Mutating an antibody against a Cellulomonas DUF306 domain-containing protein

Target sequence: MVDLGGTWRFETLGGADLPPQVRQAPWLTFDGDGQVYGLAGVNRVRGTWQLAGEDLTFGPVVSTLMAGPDEAMACERQVLDLLSQPLRARSDGERLDLAGGGEARATLVRDDRAADEPT

Starting antibody Fv, numbered sequentially along each chain: VH: QVQLVQSGAEVKKPGSSVKVSCKASGGTFSRSVIGWVRQAPGQGLEWVGSVLPLYNSPNYARKFQGRVTITADKSSNIAYMELTSLRFEDTAVYYCARERRYIYDPSEEVTDDSEEVWGQGTTVTVSS VL: QSALTQPPSASGSPGQSVTISCTGTYNNKKYGDLVSWYQQHAGKVPKLMIFEVNERQSGVPDRFSGSKSGNTASLTVSGLQAEDEADYYCSSFNFPKMVAVFGGGTKLTVL

Predicted complex (target, then binder):
Amino acid sequence: MVDLGGTWRFETLGGADLPPQVRQAPWLTFDGDGQVYGLAGVNRVRGTWQLAGEDLTFGPVVSTLMAGPDEAMACERQVLDLLSQPLRARSDGERLDLAGGGEARATLVRDDRAADEPT
Amino acid sequence: QVQLVQSGAEVKKPGSSVKVSCKASGGTFSRSVIGWVRQAPGQGLEWVGSVLPLYNSPNYARKFQGRVTITADKSSNIAYMELTSLRFEDTAVYYCARERRYIYDPSEEVTDDSEEVWGQGTTVTVSS
Amino acid sequence: QSALTQPPSASGSPGQSVTISCTGTYNNKKYGDLVSWYQQHAGKVPKLMIFEVNERQSGVPDRFSGSKSGNTASLTVSGLQAEDEADYYCSSFNFPKMVAVFGGGTKLTVL
Repeated sequence: MVDLGGTWRFETLGGADLPPQVRQAPWLTFDGDGQVYGLAGVNRVRGTWQLAGEDLTFGPVVSTLMAGPDEAMACERQVLDLLSQPLRARSDGERLDLAGGGEARATLVRDDRAADEPT
Repeated sequence: QVQLVQSGAEVKKPGSSVKVSCKASGGTFSRSVIGWVRQAPGQGLEWVGSVLPLYNSPNYARKFQGRVTITADKSSNIAYMELTSLRFEDTAVYYCARERRYIYDPSEEVTDDSEEVWGQGTTVTVSS
Repeated sequence: QSALTQPPSASGSPGQSVTISCTGTYNNKKYGDLVSWYQQHAGKVPKLMIFEVNERQSGVPDRFSGSKSGNTASLTVSGLQAEDEADYYCSSFNFPKMVAVFGGGTKLTVL
């Protein structure tokens, strides 16, 4: 049984490292009330989530509407694409692998400080 | 240009119900988030709830849970707010608003329709 | 749901700066709450001024600014003008839960 609870920082999207120009890595928090929320790139996102074994699914995804640097917006599109489809989720407790259709995939690491604003 | 046009003023008796409509024109309705806010005479703004029209998924303020139903008909671009068991303190102007948030849909190109838009308000008077 | 506290009134002379506070009891300190500020002239529909704590809506003069520190958001109106006399409301939107609350409002008087 995968334990998704807590905050995860993205390390890779689509098999590639985050661009070095991205100042704050995207992150997701899965909470105990069935909400997932975080930073997709420039914009904050939220949805509902359900996990059955390794099968991760999301409810409606809502995003804020801000423009930002091209690199962060590109990451955002990949994160939103992940949240729009069923994923296979696998974790060792510290790392999380997400796999969807096509090239939709990501690796994340557990990081309780990922949501902290950069200073 | 996006506009929200609300139904006309209503006078209701205590214990009855009211259903206010909010018709959107000139923009994308189904991927919007439609909120409802009321203001009693001489009082502040009070959030009632919202709906995600694409999924017809509502959210309600705890105070109104059990008395309010917020829905949307994406084929007609109309959102509705129905409040039941009306009381004198429900006398207010009821506003709908299209919020600065969108429902993500990978099958459609994201439109940058960034402005929050408010309806003109619907006065509901609860009087015996 | 969270409660937001605003001072019931504020005042300043033309050309001065006024800051209106909005203090909430937030249930979740993770970055899910979004703060907005609204201006309402008497008898008018509310107008969004600031969203996402510190972003100005199109057409809002840059003398209106927003900030947040801890559980307190602030609206600052610099270069105060007569037309700034209005009621000002903060709102906090819990983005994960999709629920919102308004503060009680602040009546700004230009002396």

All structures and binding outcomes here are computational predictions, and none has been measured.

1. True or false: heavy Y104W with light F95N and P96F strengthens binding to the target. False; predicted binding gets much weaker. Originally, heavy Tyr104 rests on the target's Val61, Leu80 and Ser84, light Phe95 covers its Arg44–Arg46 and Val62–Thr64 strands, and light Pro96 meets its Tyr37. The candidate cannot be placed reliably on the target, so its contacts cannot be read, and the starting design remains the running best.

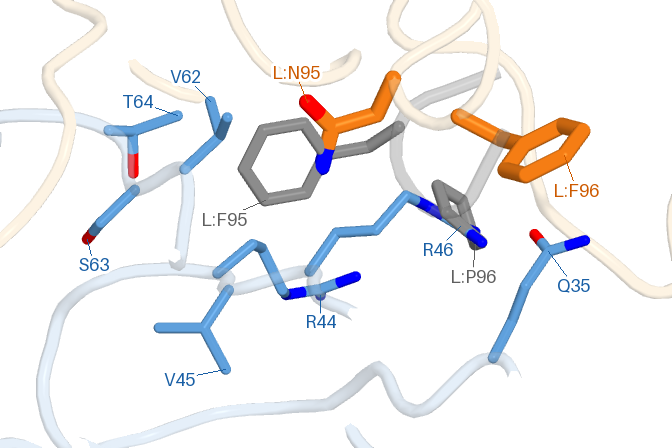
Light F95N and P96F near target Arg44–Arg46 and Val62–Thr64, with old side chains gray, new ones orange and target residues blue. Throughout, dashed lines are the polar contacts of just the one model drawn; the text counts only contacts that most of the models share.

2. Do heavy R101F and Y102L with light P96D leave binding unchanged? Yes, it is predicted to stay about level. Heavy Leu102 keeps tyrosine's backbone hydrogen bond to target Ser63, a bond that needs no particular side chain. Heavy Phe101 loses target Val62 and light Asp96 loses target Tyr37, though a new bond from light Gly32 to target Arg44 may compensate. The mutations are not kept.

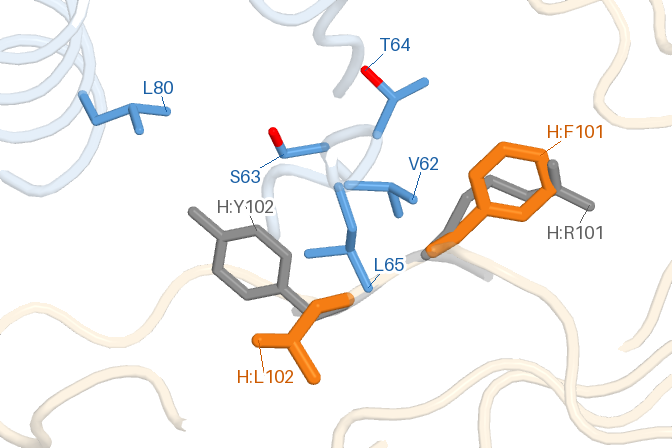
Heavy Y102L and R101F beside target Val62, Ser63, Thr64 and Leu65.

3. Can heavy D113I with light E55W and M98V be regarded as beneficial for engaging the target? No, the predicted effect is negligible. Heavy Ile113 settles against target Leu65, which aspartate only grazed, and light Trp55 keeps the contact with target Met66. The shorter light Val98 still reaches target Arg46 but misses Val62. Gains and losses may cancel, and the running best stands.

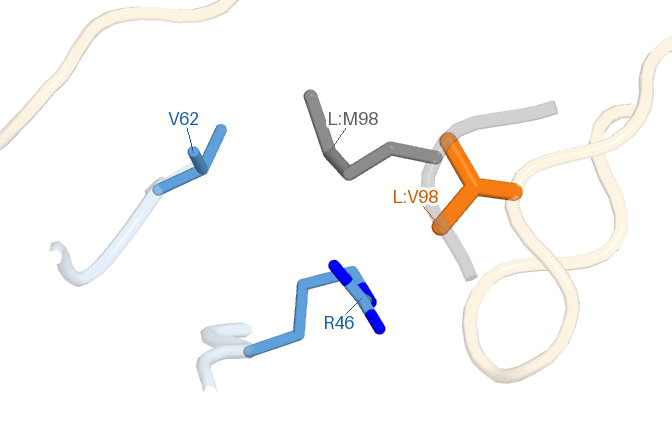
Light M98V beside target Arg46 and Val62.

4. Do heavy R101L and light Y31K improve or worsen binding? They improve it in the prediction. In CDR-H3, Leu101 touches target Val62 and Thr64 just as arginine did, plausibly suiting this uncharged patch better. In CDR-L1, Lys31 gives up tyrosine's contacts with target Ala115–Glu117 and the backbone bond to Arg44. The contacts alone do not explain the gain, but the pair becomes the running best.

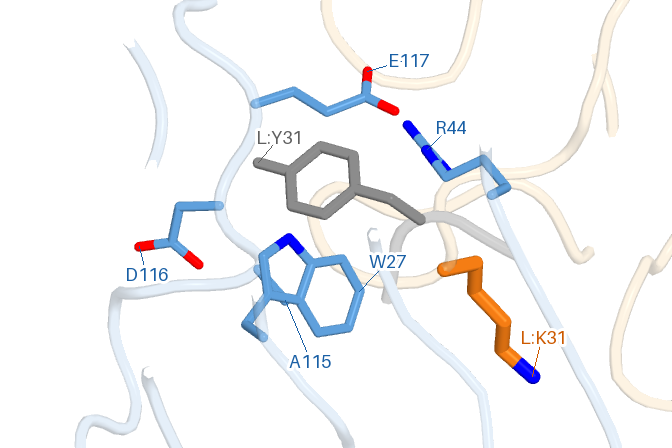
Light Y31K near target Arg44, Ala115, Asp116 and Glu117.

5. True or false: heavy L101F with light P96G strengthens binding. False; modelled binding weakens, and both are dropped. Heavy Phe101 retains target Val62 and Thr64, while light Gly96 keeps its backbone bond to target Arg46 but loses Tyr37. Aspartate lost that contact in candidate 2 with no net penalty, so glycine's flexibility, or phenylalanine fitting less well than leucine, may matter more.

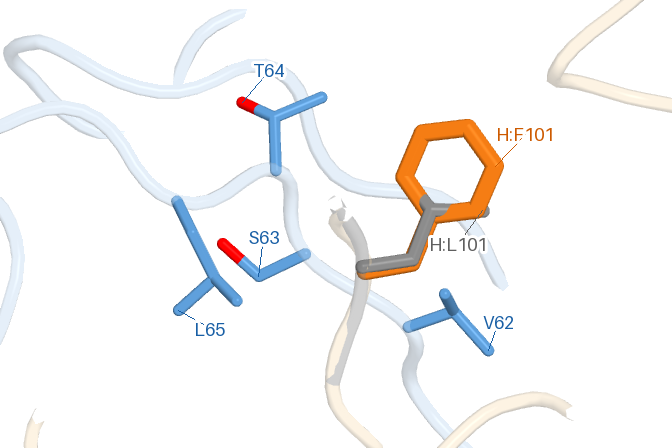
Heavy L101F beside target Val62, Ser63, Thr64 and Leu65.

6. Do heavy R100N, P106I and S114A leave binding unchanged? No, predicted binding falls sharply. Heavy Arg100 donated a hydrogen bond to the backbone of target Leu65, and asparagine seems too short to reach. Heavy Ala114 still touches that leucine and heavy Ile106 adds target Asp81, but heavy Leu101 and light Met98 both slip off target Val62. Losing proline may also loosen CDR-H3. Nothing carries forward.

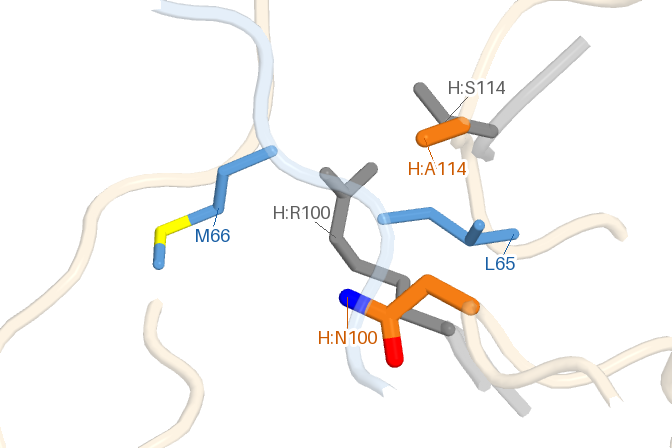
Heavy R100N and S114A near target Leu65 and Met66.

7. Can heavy R100Q and L101G with light F95I be considered beneficial? No, they are predicted to be highly detrimental and are discarded. Heavy Gln100 preserves the bond to target Leu65, so suspicion falls more on the other two. Heavy Gly101 has no side chain to cover target Val62 and Thr64. Light Ile95 leaves that same strand, touching only target Tyr37 and Arg46, and neighbouring light Pro96 loses its backbone bond.

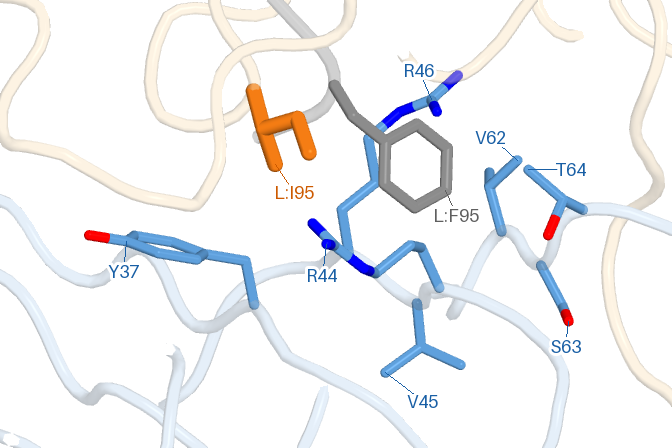
Light F95I among target Tyr37, Arg44–Arg46 and Val62–Thr64.

8. Do heavy L101Y, Y104D and S114T improve or worsen binding? They worsen it greatly in the model. Heavy Asp104 forms a salt bridge with target Arg77 but loses Ser84, and its small, charged side chain is probably a poor substitute for a ring against target Val61 and Leu80. Heavy Tyr101 loses target Val62, while heavy Thr114 stays on target Leu65. The running best holds.

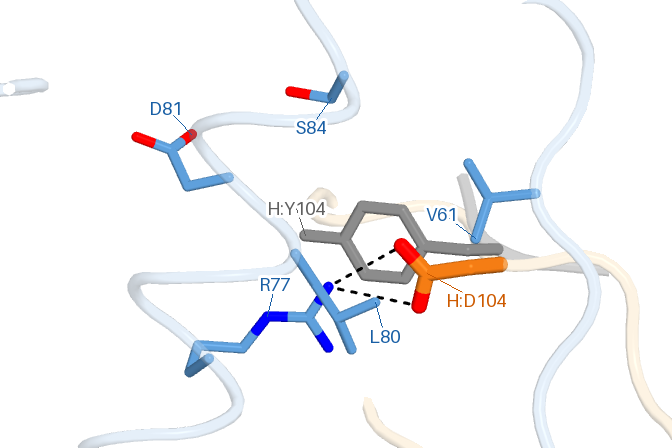
Heavy Y104D near target Val61, Arg77, Leu80, Asp81 and Ser84.

9. True or false: heavy I103V and E109P with light M98L strengthens binding. False; predicted binding is essentially unchanged. Heavy position 103 only brushes target Val61 and Val62 either way, and heavy 109 stays out of steady contact. Light Leu98, hydrophobic and similar in size to methionine, covers the same target Arg46 and Val62. None is adopted.

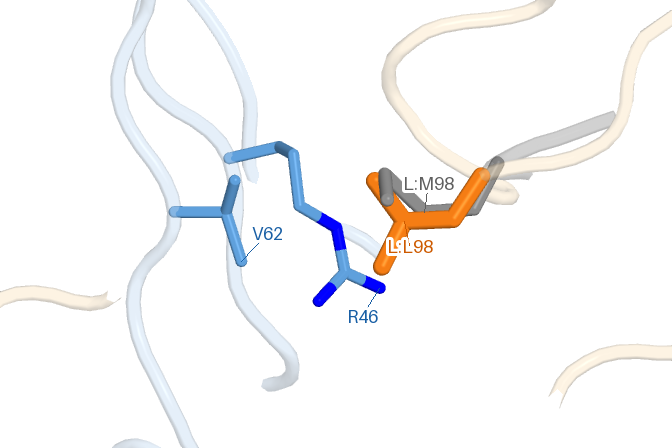
Light M98L beside target Arg46 and Val62.

10. Do heavy R100G and Y104W leave binding unchanged? No, computed binding goes down, and the pair is set aside. Heavy Trp104 keeps the backbone pairing with target Val61, trades Ser84 for Arg77, and hydrogen-bonds to the backbone of Leu80. Heavy Gly100, however, forfeits the bond to target Leu65. That looks the likelier cause, although the two are not tested separately.

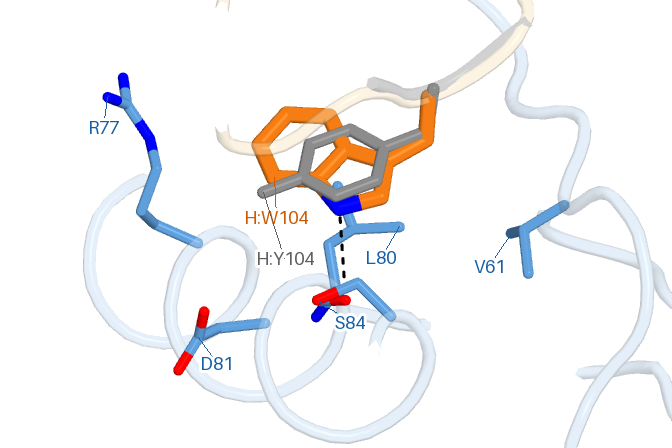
Heavy Y104W near target Val61, Arg77, Leu80, Asp81 and Ser84.

11. Can heavy Y55D with light K29D and K30R be regarded as beneficial? Yes, the prediction favors them, and they join the running best. Light Lys30 formed a salt bridge with target Asp116; arginine pairs with the target's Asp111 instead and lies against its Thr7 and Trp27. Light Asp29 has no lasting contact. Heavy Asp55 stays on target Pro60, now joined by heavy Leu54 and Ile103, while heavy Tyr104 gains a hydrogen bond to target Asp81. Any of these shifts could contribute.

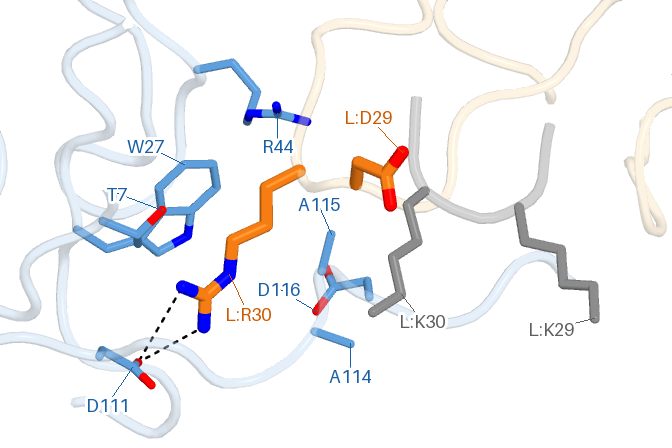
Light K30R and K29D near target Thr7, Trp27, Asp111 and Asp116, with the old binder overlaid on the new pose.

12. Do heavy L52I with light D33Y and F95L improve or worsen binding? They improve predicted binding, making a new running best. Light Leu95 keeps target Arg44–Arg46 but releases Val62–Thr64. Heavy Ile52 also draws back from target Val62, which heavy Ile103 now covers, and light Tyr33 has no steady partner. The smaller leucine may relieve crowding beside CDR-H3, though the contacts offer no clear explanation.

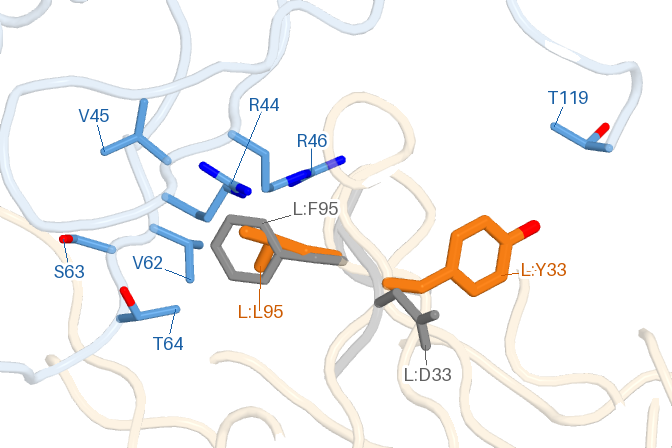
Light F95L and D33Y near target Arg44–Arg46 and Val62–Thr64.

13. True or false: heavy I103V and S114G with light G32L strengthens binding. False; modelled binding hardly moves. Heavy Val103 touches target Pro60 where isoleucine touched Val62, swapping one small hydrophobic contact for another. Heavy position 114 only skims target Leu65 before and after, and light Leu32 finds no regular contact. The running best stays.

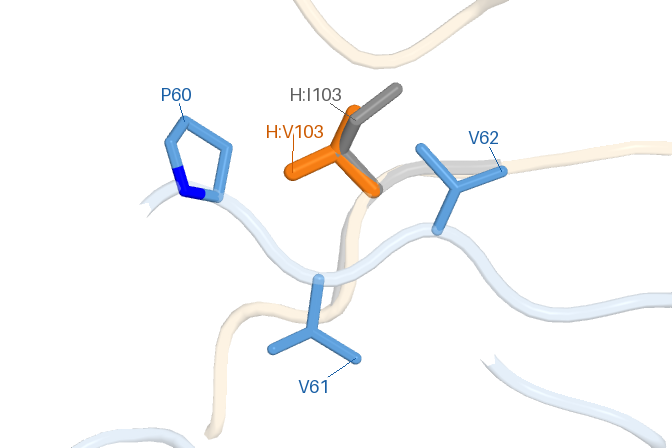
Heavy I103V beside target Pro60, Val61 and Val62.

14. Do heavy Y104L with light L95F and P96S leave binding unchanged? No, predicted binding drops steeply, so all three are dropped. Heavy Leu104 keeps the backbone bond to target Val61 but loses the helix residues Arg77 and Asp81, having no hydroxyl to offer the aspartate. Light Phe95 regains target Val62–Thr64, which does not rescue the candidate. Light Ser96 keeps proline's contacts, though presumably not its rigidity.

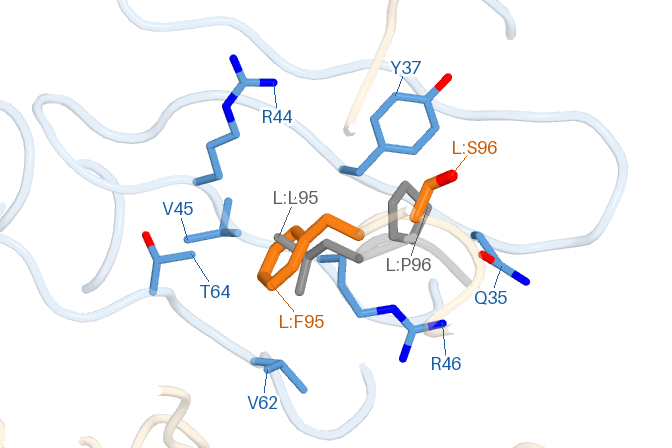
Light L95F and P96S near target Tyr37, Arg44–Arg46, Val62 and Thr64.

15. Can light G32L and M98L be considered beneficial? No, they are inconsequential in the prediction, and neither is kept. This time light Leu32 reaches target Trp27, Tyr37 and Arg44, while light Leu98 matches methionine's contacts. Since the same Leu32 found no partner in candidate 13, its added contacts may be too loose to help.

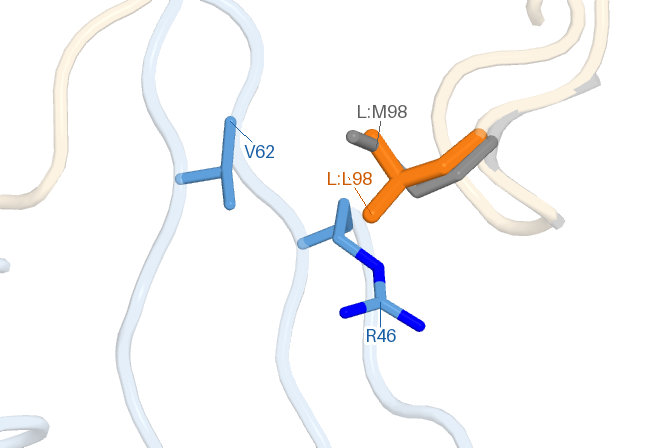
Light M98L next to target Arg46 and Val62.

16. Do heavy E115K and light M98L improve or worsen binding? Neither; the predicted effect looks neutral. Heavy position 115 has no stable target contact with either charge, which probably explains why the reversal is tolerated. Light Leu98 holds target Arg46 but here lets go of Val62. The running best is unchanged.

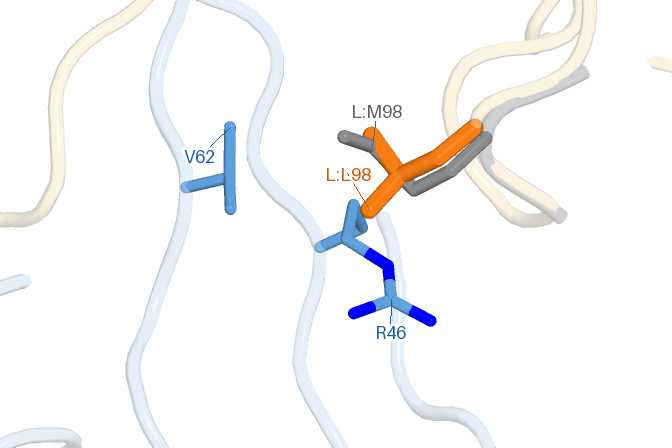
Light M98L with target Arg46 and Val62.

The overall best is candidate 12, which carries heavy L52I, Y55D and R101L with light K29D, K30R, Y31K, D33Y and F95L. Its interface is confidently modelled, and it is predicted to bind far better than the starting design.

Final sequence: VH: QVQLVQSGAEVKKPGSSVKVSCKASGGTFSRSVIGWVRQAPGQGLEWVGSVIPLDNSPNYARKFQGRVTITADKSSNIAYMELTSLRFEDTAVYYCARERLYIYDPSEEVTDDSEEVWGQGTTVTVSS VL: QSALTQPPSASGSPGQSVTISCTGTYNNDRKGYLVSWYQQHAGKVPKLMIFEVNERQSGVPDRFSGSKSGNTASLTVSGLQAEDEADYYCSSFNLPKMVAVFGGGTKLTVL

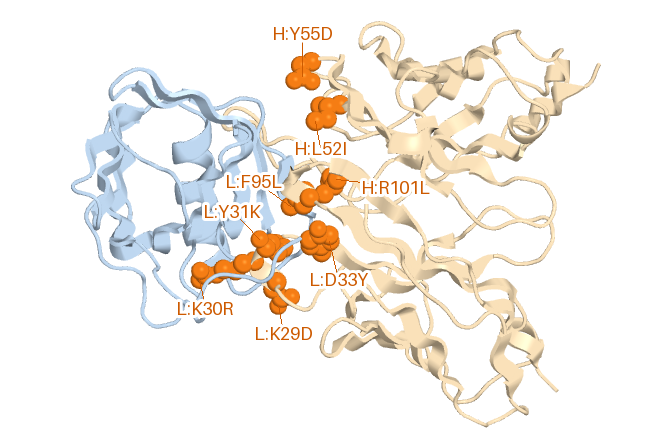
The final complex, with the target pale blue, the binder pale orange and side chains that differ from the start as orange spheres.

So what does this target want? The predictions favor a CDR-H3 running along the target's Val61–Leu65 stretch, with backbone hydrogen bonds from heavy 102 to Ser63 and from heavy 104 to Val61. They favor a long hydrogen-bond donor, arginine, at heavy 100 for target Leu65, and leucine at heavy 101 over target Val62 and Thr64. Heavy 104 does best as tyrosine, laying its ring on the target's Arg77–Ser84 helix and bonding to Asp81, with heavy Pro106 alongside.

On the light chain, they favor leucine at 95 against target Arg44–Arg46, proline at 96 by target Tyr37 and Arg46, and a medium-sized hydrophobic side chain at 98. Heavy Leu54 on target Pro60, and light Glu52 and Glu55 on target Met66, complete the edges.

The predictions argue against replacing heavy Arg100 or Tyr104, putting glycine at heavy 101 or light 96, and chasing extra contacts or salt bridges at the expense of this core. Every candidate combines mutations, so each of these preferences is an inference.